A binder for the UPF0102 protein CO048_01930 of Candidatus Roizmanbacteria must cover oily side chains that lie among charged ones. The site spans a helix, a strand and nearby loops, where leucines and aromatic rings sit beside lysines and an arginine. Burying nonpolar surface is generally favorable, but burying a charge or a backbone amide without a partner is costly. All structures and outcomes here come from computation, and no affinity has been measured.

The target sequence is: MTNQAIGRGGETIAKNYLINQGFTVLHKNYRTKGGEIDIIAKKEKTIYFIEVKTRYDDTKGKPYEAVDKRKVIHLQRAANFFLLKNPAKDYKLKIGVISILLEKKEIRFYEDLSWSS

The starting nanobody is: QVQLVESGGGSVQAGGSLRLSCAASGVISSIDAMGWFRQAPGKQREFVAAIARSDGDTYYADSVKGRFTITRDNAKNTMYLQMDSLKPEDTAVYYCNALDRSPDGRVKHYWGQGTQVTVSS

Here is the predicted structure of the unmutated complex.
């Protein structure tokens, strides 16, 4: 299975997981010059800007890792343009990671990442 | 806490140029992005252009691409919109907008009062 096919499958799995958890998916694959966001979703006056990390198995470690500072900056850049064009007054903002291990069918959503930098 | 003041509007003949300015004051350290919107009489307010705090990250509505250029001067907390090759369809009140965050991380939007741009044929 190619890395591209794994990535596309992971993003679909993540979208369905979020919908089943009561999120509204606002956008997929939001691209800007400063960065891109895999999924933009909302729930309960919070907007989540979500990175999807997919591995086939965990032989190279688990797909979740601490959010890279450069990735956070790129997510924030793309998110700021989304918010300017799509006003969301008084919403909280969060960066999230969805970690998927395809072989084990494990999905984890790390939603405690704050928008602090 | 952020106040936005637009300037630079006026009247110009079609094909001419104008430069709009938007100066931000107040608690400035949290402005993540700024943009321009416009509203013609009887129409909905529409997006024109946006610029992030980070250098080089700009966006334009299709109707203004190649004619308008957005820039910002972070030292002056001021955003600019250079409008070239103006058309009568560009006639509108232009509003400056800023994306900001409260100390608890909630999204805040601030709007200026608007500046009139009139392009005569």

Numbering is sequential along each chain, and every substitution is in the nanobody. At the start, its CDR2 loop rests on target Thr32 and Phe81, while framework Phe47 meets target Lys85. CDR3 reaches from the helix at target Asn80 and Leu83 to the stretch from Pro87 to Leu93, and on to Trp115. Each variant is compared with the template, the best design up to that point.

## Variant 1: position 57

Asp57→Ile, in CDR2, is expected to enhance affinity. The aspartate only grazes target Lys33, Gly34 and Arg77, forming no salt bridge despite the positive charges nearby. Isoleucine packs against Lys33 and Arg77, although binder Tyr59 loses contact with target Thr32. Lysine and arginine have hydrocarbon stems, and covering these probably gains more than a loosely placed charge does. This variant becomes the template.

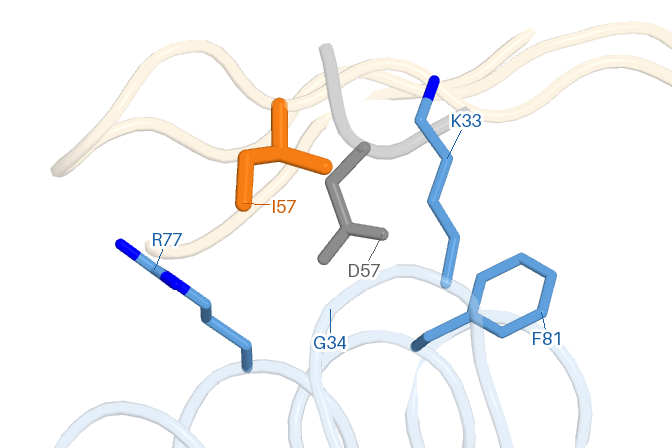
Asp57→Ile, with the old side chain in gray, the new one in orange, and target Lys33, Gly34, Arg77 and Phe81 in blue. Here and below, any dashes link polar atoms that lie close in one sampled model; the text counts only contacts that most of the models share.

## Variant 2: position 55

Asp55→Thr, also in CDR2, is expected to reduce affinity. Unlike the aspartate just replaced, this one forms a salt bridge with target Arg77. Threonine hardly reaches the arginine, and binder Ile57 loses its packing there too. The charge pair may thus steady the neighboring contact, and Asp55 stays.

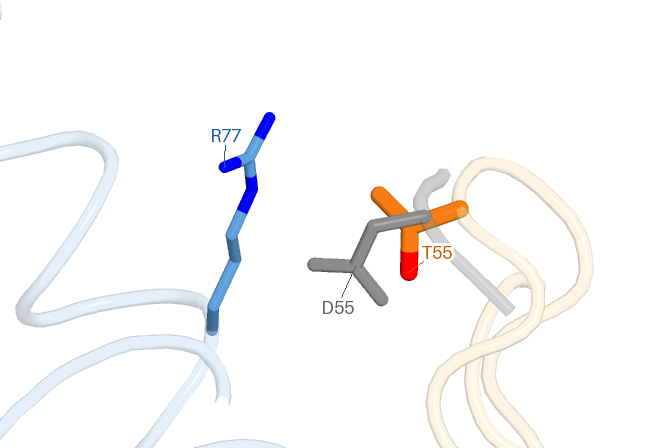
Asp55→Thr near target Arg77, with the old binder superimposed on the new pose.

## Variant 3: position 107

With Val107→Ile in CDR3, predicted affinity falls. Both residues touch target Leu93 and form backbone hydrogen bonds with Asp90 and Tyr91. Isoleucine, however, trades target Ala88 for Leu83, and binder His109 stops packing against target Ala88 and Lys89. In this loop, the extra carbon seems to cost more nearby than it gains. The template keeps valine.

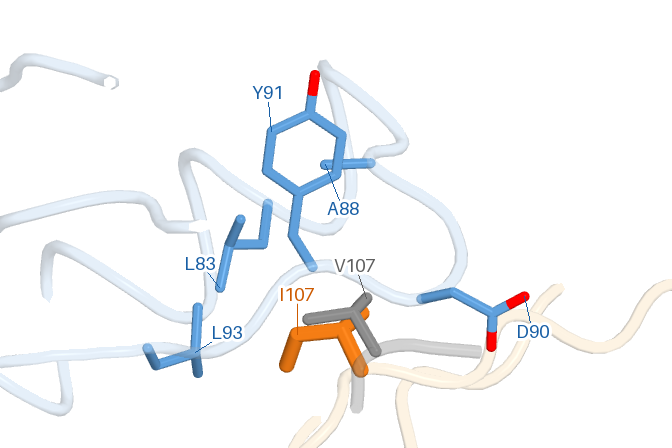
Val107→Ile among target Leu83, Ala88, Asp90, Tyr91 and Leu93.

## Variant 4: position 106

Arg106→Asp, in CDR3, is expected to reduce affinity sharply. The arginine lies along target Asp90, Tyr91 and Lys92 and hydrogen-bonds to the Asp90 backbone. Its closeness to the positive Lys92 makes a charge reversal look reasonable, yet the variant yields no reliable pose and is dropped. Losing the arginine's contacts may unsettle this loop, but there is no trustworthy structure to check.

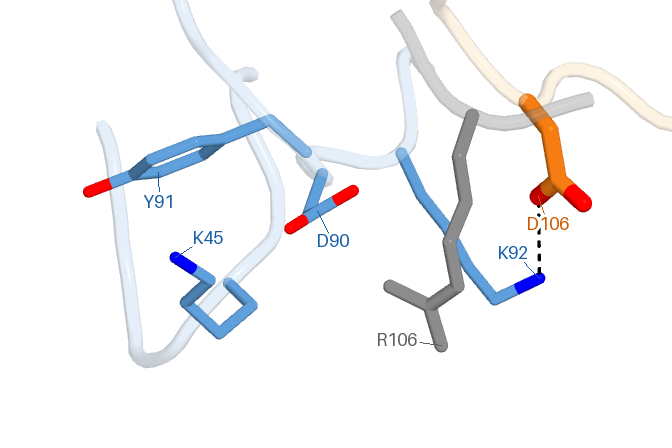
Arg106→Asp, shown with target Lys45, Asp90, Tyr91 and Lys92.

## Variant 5: position 52

Ala52→Leu, in CDR2, is expected to enhance affinity. Alanine makes no lasting contact, whereas leucine reaches Arg77 and Asn80 on the target helix. Binder Ala33 also settles against target Leu84, and binder Tyr59 regains target Thr32. The larger nonpolar side chain apparently fills vacant space, and Leu52 joins Ile57 in the template.

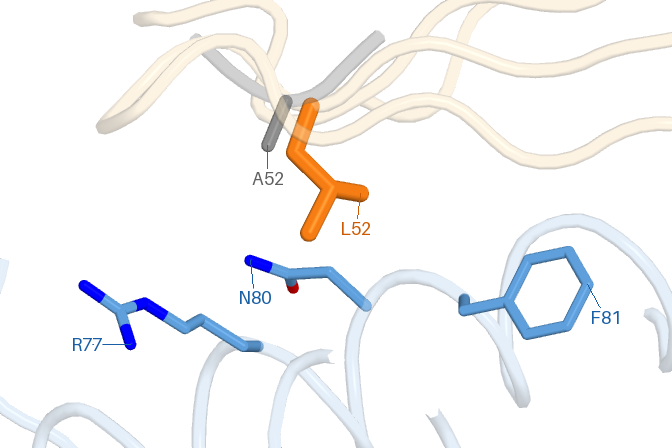
Ala52→Leu beside target Arg77, Asn80 and Phe81.

## Variant 6: position 101

Arg101→Ile, in CDR3, leaves predicted affinity about the same. Either side chain packs against target Leu93 and Trp115, suggesting that this patch needs hydrocarbon more than charge. Elsewhere, binder Phe37 gains target Pro87 and binder Ala50 gains target Leu84, while binder Arg106 lets go of target Asp90. The template is unchanged.

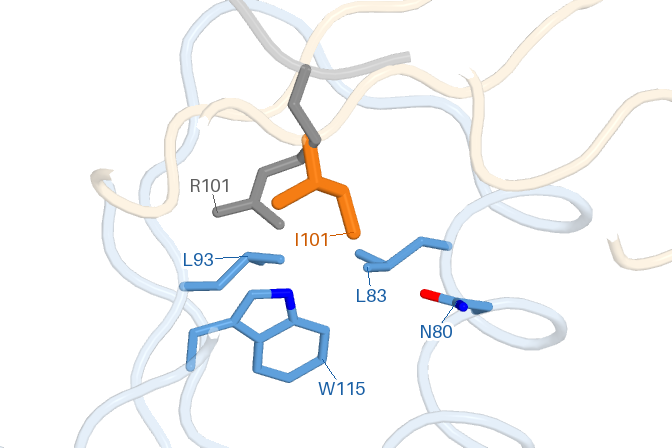
Arg101→Ile with target Asn80, Leu83, Leu93 and Trp115.

## Variant 7: positions 34, 53, 106 and 107

Together, Met34→Thr, Arg53→Ser, Arg106→Asp and Val107→Ile are expected to have little effect on affinity. The first two, in CDR1 and CDR2, make almost no contact before or after, but CDR3 rearranges. Asp106 forms a salt bridge with target Lys92, Ile107 packs against target Leu83, Tyr91, Lys92 and Leu93, and binder Gly105 gains a backbone hydrogen bond to Leu93. Binder Lys108 loses its salt bridge to target Asp90.

Two substitutions that were unfavorable singly are therefore tolerated here. They may complement each other, although the other two substitutions and the newer template could also matter. The variant is not adopted.

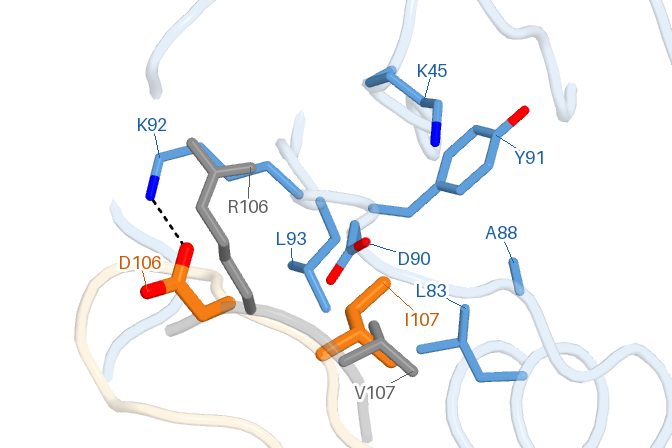
Val107→Ile and Arg106→Asp, with target residues including Leu83, Tyr91, Lys92 and Leu93.

## Variant 8: positions 32, 97, 99 and 106

The set Asp32→Glu, Asn97→Asp, Leu99→Val and Arg106→Ser is expected to reduce affinity. Along the target helix, Glu32 in CDR1 reaches Asn80, Asp97 in CDR3 meets Leu84, and Val99 exchanges Asn80 for Leu84. Ser106 merely brushes target Tyr91 and Lys92, and binder Val107 and His109 both lose target Ala88. A looser CDR3 or a carboxylate against leucine could be responsible, and the set is discarded.

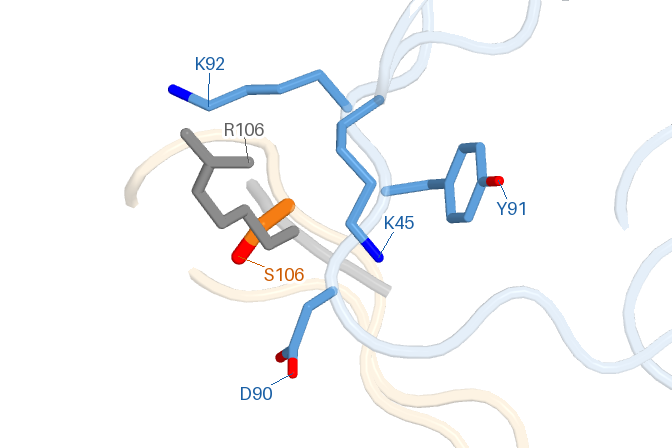
Arg106→Ser near target Lys45, Asp90, Tyr91 and Lys92.

## Variant 9: position 106

Arg106→Glu lowers predicted affinity. Glutamate gives up the arginine's contacts with target Asp90, Tyr91 and Lys92 and finds no stable partner. Binder Val107 also loses its backbone hydrogen bond to Asp90 and its packing on target Ala88. A negative charge alone appears insufficient unless the loop positions it for pairing. Arg106 remains.

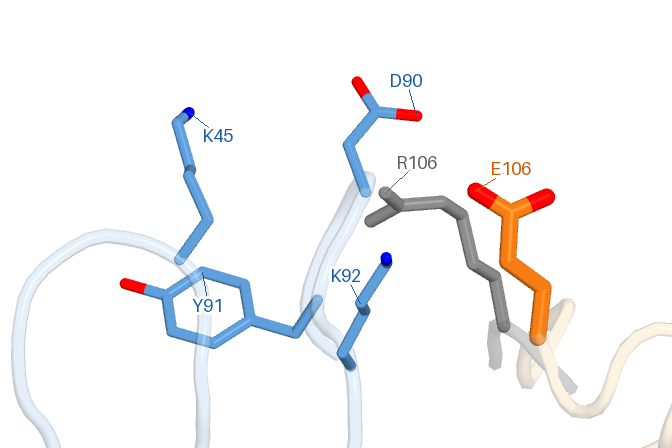
Arg106→Glu near target Lys45, Asp90, Tyr91 and Lys92.

## Variant 10: position 50

Affinity is expected to decline with Ala50→Met in CDR2. Methionine keeps the alanine's contact with target Phe81 and adds Leu84, but binder Ala33 loses that same leucine, and binder His109 loses target Lys89. Added bulk here probably crowds an occupied space, so alanine is retained.

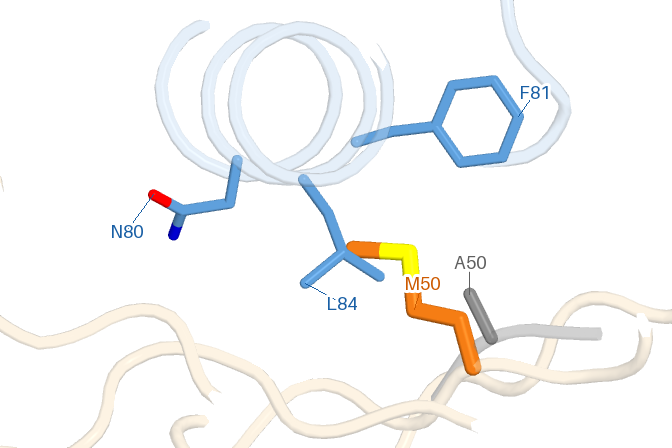
Ala50→Met against target Asn80, Phe81 and Leu84.

## Variant 11: positions 35, 101, 104 and 109

Combining Gly35→Ser, Arg101→Ala, Asp104→Pro and His109→Ser is expected to reduce affinity greatly. Positions 35 and 104 have little contact either way. Ala101, however, scarcely reaches target Leu93 and Trp115, and Ser109 gives up the histidine's packing on target Pro87 and Lys89 and its hydrogen bond to the Ala88 backbone. Shrinking two CDR3 contact residues is a plausible cause, though proline may also distort the loop. None is kept.

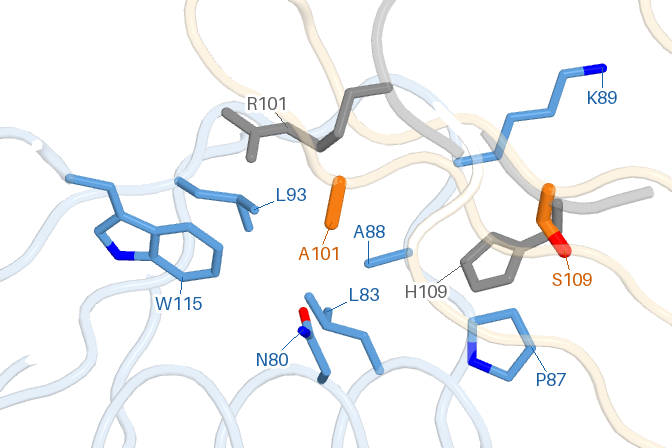
His109→Ser and Arg101→Ala, with target residues including Pro87, Ala88, Lys89, Leu93 and Trp115.

## Variant 12: positions 35, 55, 59 and 101

A large drop in predicted affinity follows Gly35→Arg, Asp55→Leu, Tyr59→Trp and Arg101→Thr. No dependable pose emerges, so the new contacts are unknown. The set removes the salt bridge to target Arg77, enlarges a tyrosine fitted against target Thr32, Lys33 and Phe81, and shortens the side chain covering target Leu93 and Trp115. It also puts a bulky charge near target Leu84. Any of these could contribute, and the template stands.

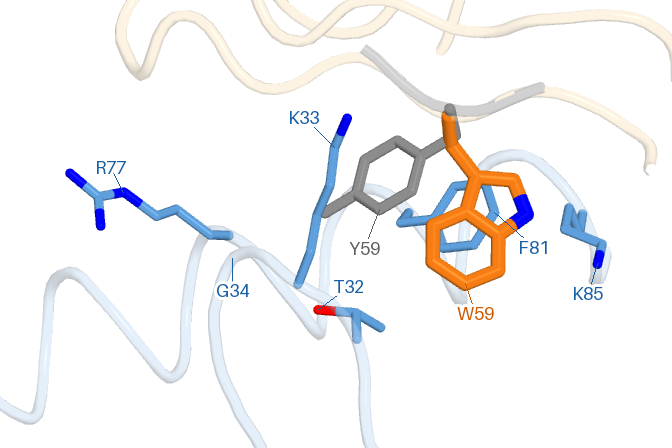
Tyr59→Trp, with the variant superimposed on the earlier design's pose, near target Thr32, Lys33, Gly34 and Phe81.

## Variant 13: positions 55, 58, 59 and 97

Asp55→Ala, Thr58→Arg, Tyr59→Thr and Asn97→Asp are jointly expected to reduce affinity. Ala55 touches target Arg77 but cannot pair with its charge, and Arg58 lacks the threonine's backbone hydrogen bond to target Lys33. Thr59 retains target Phe81 but loses Lys33 and the hydrogen bond to target Thr32. Asp97 stays marginal. Binder Leu52 and Ile57 gain Phe81, which seemingly cannot offset the lost polar contacts. The set is not carried forward.

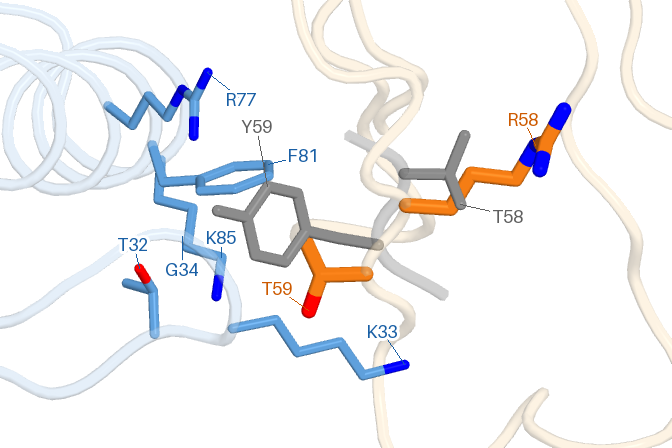
Tyr59→Thr and Thr58→Arg, with target residues including Thr32, Lys33, Gly34 and Phe81.

## Variant 14: position 52

No appreciable change in affinity is expected from Leu52→Ile. The isomer keeps target Asn80 and exchanges Arg77 for Phe81, while binder Ala33 loses target Leu84. Nonpolar bulk seems to matter more here than exact branching. Leucine stays.

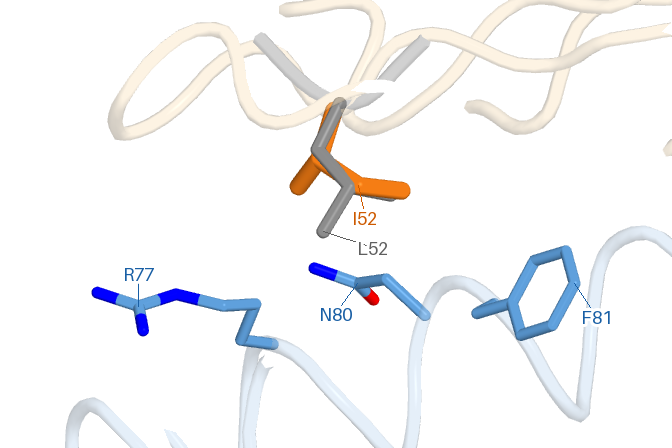
Leu52→Ile beside target Arg77, Asn80 and Phe81.

## Variant 15: positions 101, 104, 106 and 107

Predicted affinity decreases with Arg101→Tyr, Asp104→Lys, Arg106→Glu and Val107→Leu, all in CDR3. Tyr101 still covers target Leu93 and Trp115 and adds a hydrogen bond to Asn80. Neither Lys104 nor Glu106 finds a partner, however, and Leu107 keeps only target Leu93, losing the backbone hydrogen bonds to Asp90 and Tyr91. Detachment from the strand probably outweighs the new bond, and the variant is set aside.

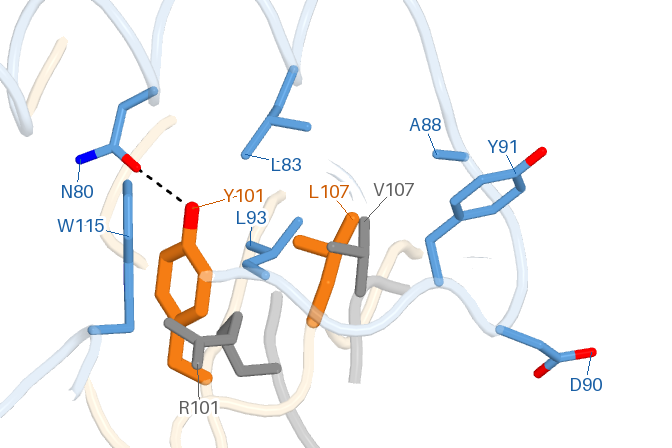
Val107→Leu and Arg101→Tyr, with target residues including Asn80, Asp90, Tyr91, Leu93 and Trp115.

## Variant 16: positions 50, 52, 59 and 109

Ala50→Trp, Leu52→Asp, Tyr59→Met and His109→Glu are expected to reduce affinity severely. The complex cannot be modelled with confidence, leaving the cause uncertain. Tryptophan is larger than the methionine already disfavored at position 50, and aspartate removes the leucine that packs on target Arg77 and Asn80. The tyrosine bonded to target Thr32 and the histidine against target Pro87 also disappear. The template is retained.

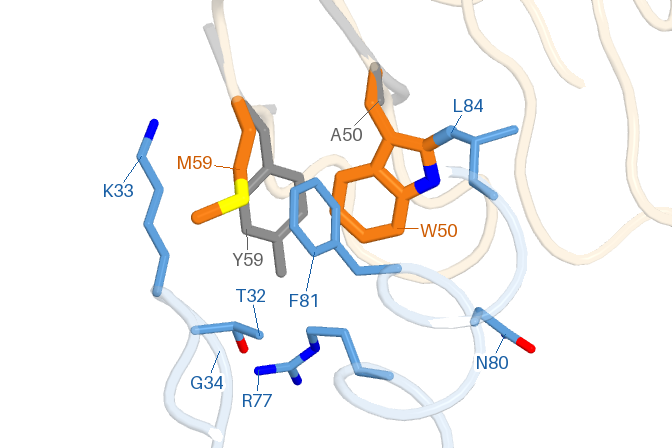
Tyr59→Met and Ala50→Trp, with target residues including Thr32, Lys33, Phe81 and Leu84.

## Variant 17: positions 32, 101, 106 and 107

The combination of Asp32→Asn, Arg101→Ile, Arg106→Asp and Val107→Ile is expected to enhance affinity. Asn32 packs against and hydrogen-bonds to target Asn80, which the aspartate only skims, and Ile101 maintains contact with target Leu93 and Trp115. The arrangement of variant 7 returns: Asp106 pairs with target Lys92, Ile107 spreads across target Leu83 and Tyr91 to Leu93, and binder Gly105 bonds to the Leu93 backbone. Binder Lys108 again loses target Asp90.

Variant 7 shares this arrangement without a predicted gain, so Asn32 or Ile101 may tip the balance, but no single substitution can be credited. All four enter the template.

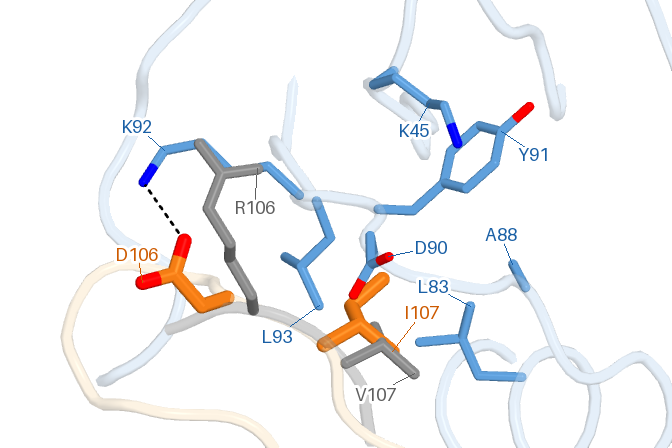
Val107→Ile and Arg106→Asp, with target residues including Leu83, Tyr91, Lys92 and Leu93.

## Variant 18: position 104

Asp104→Ser, in CDR3, is expected to leave affinity essentially unaltered. Both residues hydrogen-bond to target Lys92 through their own backbone, which probably explains why the side chain matters little in this exchange. Asp104 is kept.

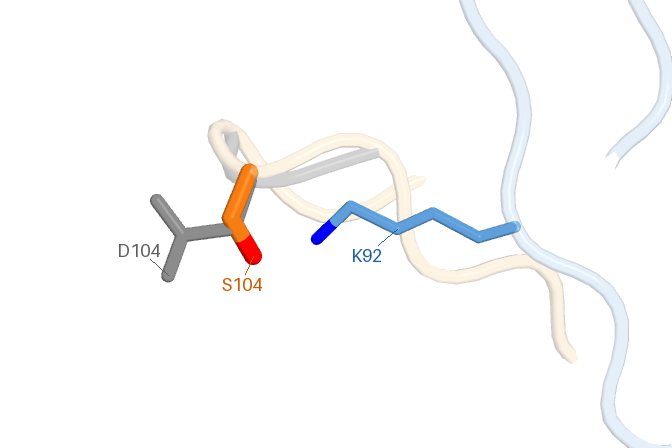
Asp104→Ser next to target Lys92.

## Variant 19: position 28

Ile28→Thr, in CDR1, makes little difference to predicted affinity. Neither residue has a lasting contact with the target, so the added polarity presumably goes unfelt at the interface. The template keeps isoleucine.

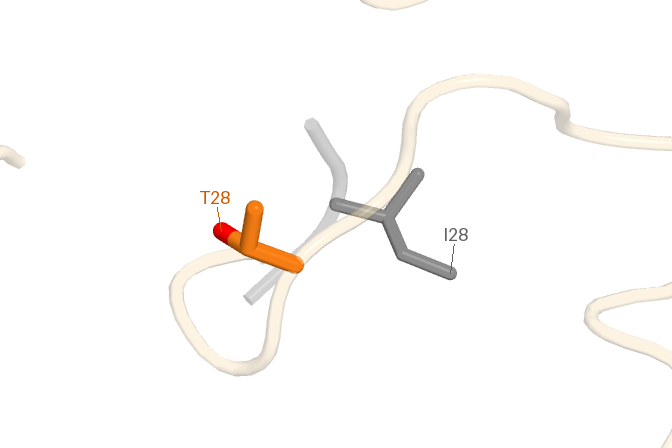
Ile28→Thr, with no target residue near enough to be drawn.

## The resulting design

The best design overall is variant 17, which carries Asp32→Asn, Ala52→Leu, Asp57→Ile, Arg101→Ile, Arg106→Asp and Val107→Ile. Its interface is modelled with confidence, and its predicted affinity is far above that of the starting nanobody.

Its sequence is: QVQLVESGGGSVQAGGSLRLSCAASGVISSINAMGWFRQAPGKQREFVAAILRSDGITYYADSVKGRFTITRDNAKNTMYLQMDSLKPEDTAVYYCNALDISPDGDIKHYWGQGTQVTVSS

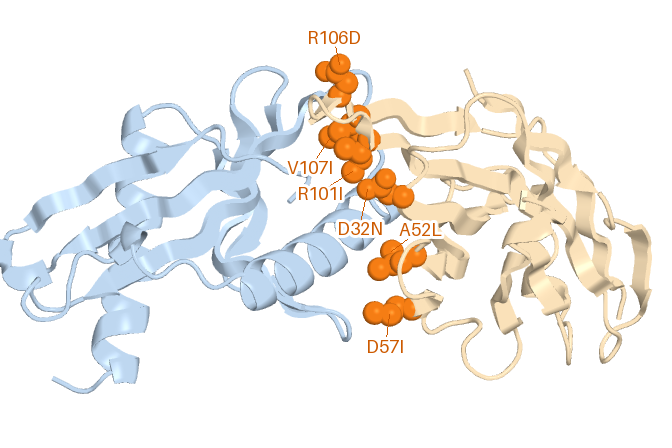
The whole final complex, with the target in pale blue, the binder in pale orange, and side chains that differ from the start as orange spheres.

## What the target asks of a binder

Around target Arg77, the predictions favor both a charge partner and nonpolar cover: aspartate at binder position 55, isoleucine at 57, and leucine or isoleucine at 52. Against target Phe81 and Leu84 they favor a small residue at 50. Tyr59 against target Thr32, Lys33 and Phe81, and Asn32 bonded to target Asn80, belong to the favored design, though neither position is tested alone.

In CDR3, the predictions favor enough hydrocarbon at 101 to cover target Leu93 and Trp115, with no need for charge. They also favor backbone hydrogen bonds along the target strand from Tyr91 to Leu93, and His109 stays against target Pro87. Asp106 and Ile107 are best treated as a pair, one meeting the charge of target Lys92 and the other packing beside it, since each is disfavored alone on an earlier template. Positions 28 and 104 tolerate the small polar residues tried.

The changes to avoid, by these predictions, are removing the salt bridge to target Arg77, adding bulk at binder position 50, and replacing Arg106 with a residue that finds no partner. Shrinking several contact residues at once is likewise disfavored.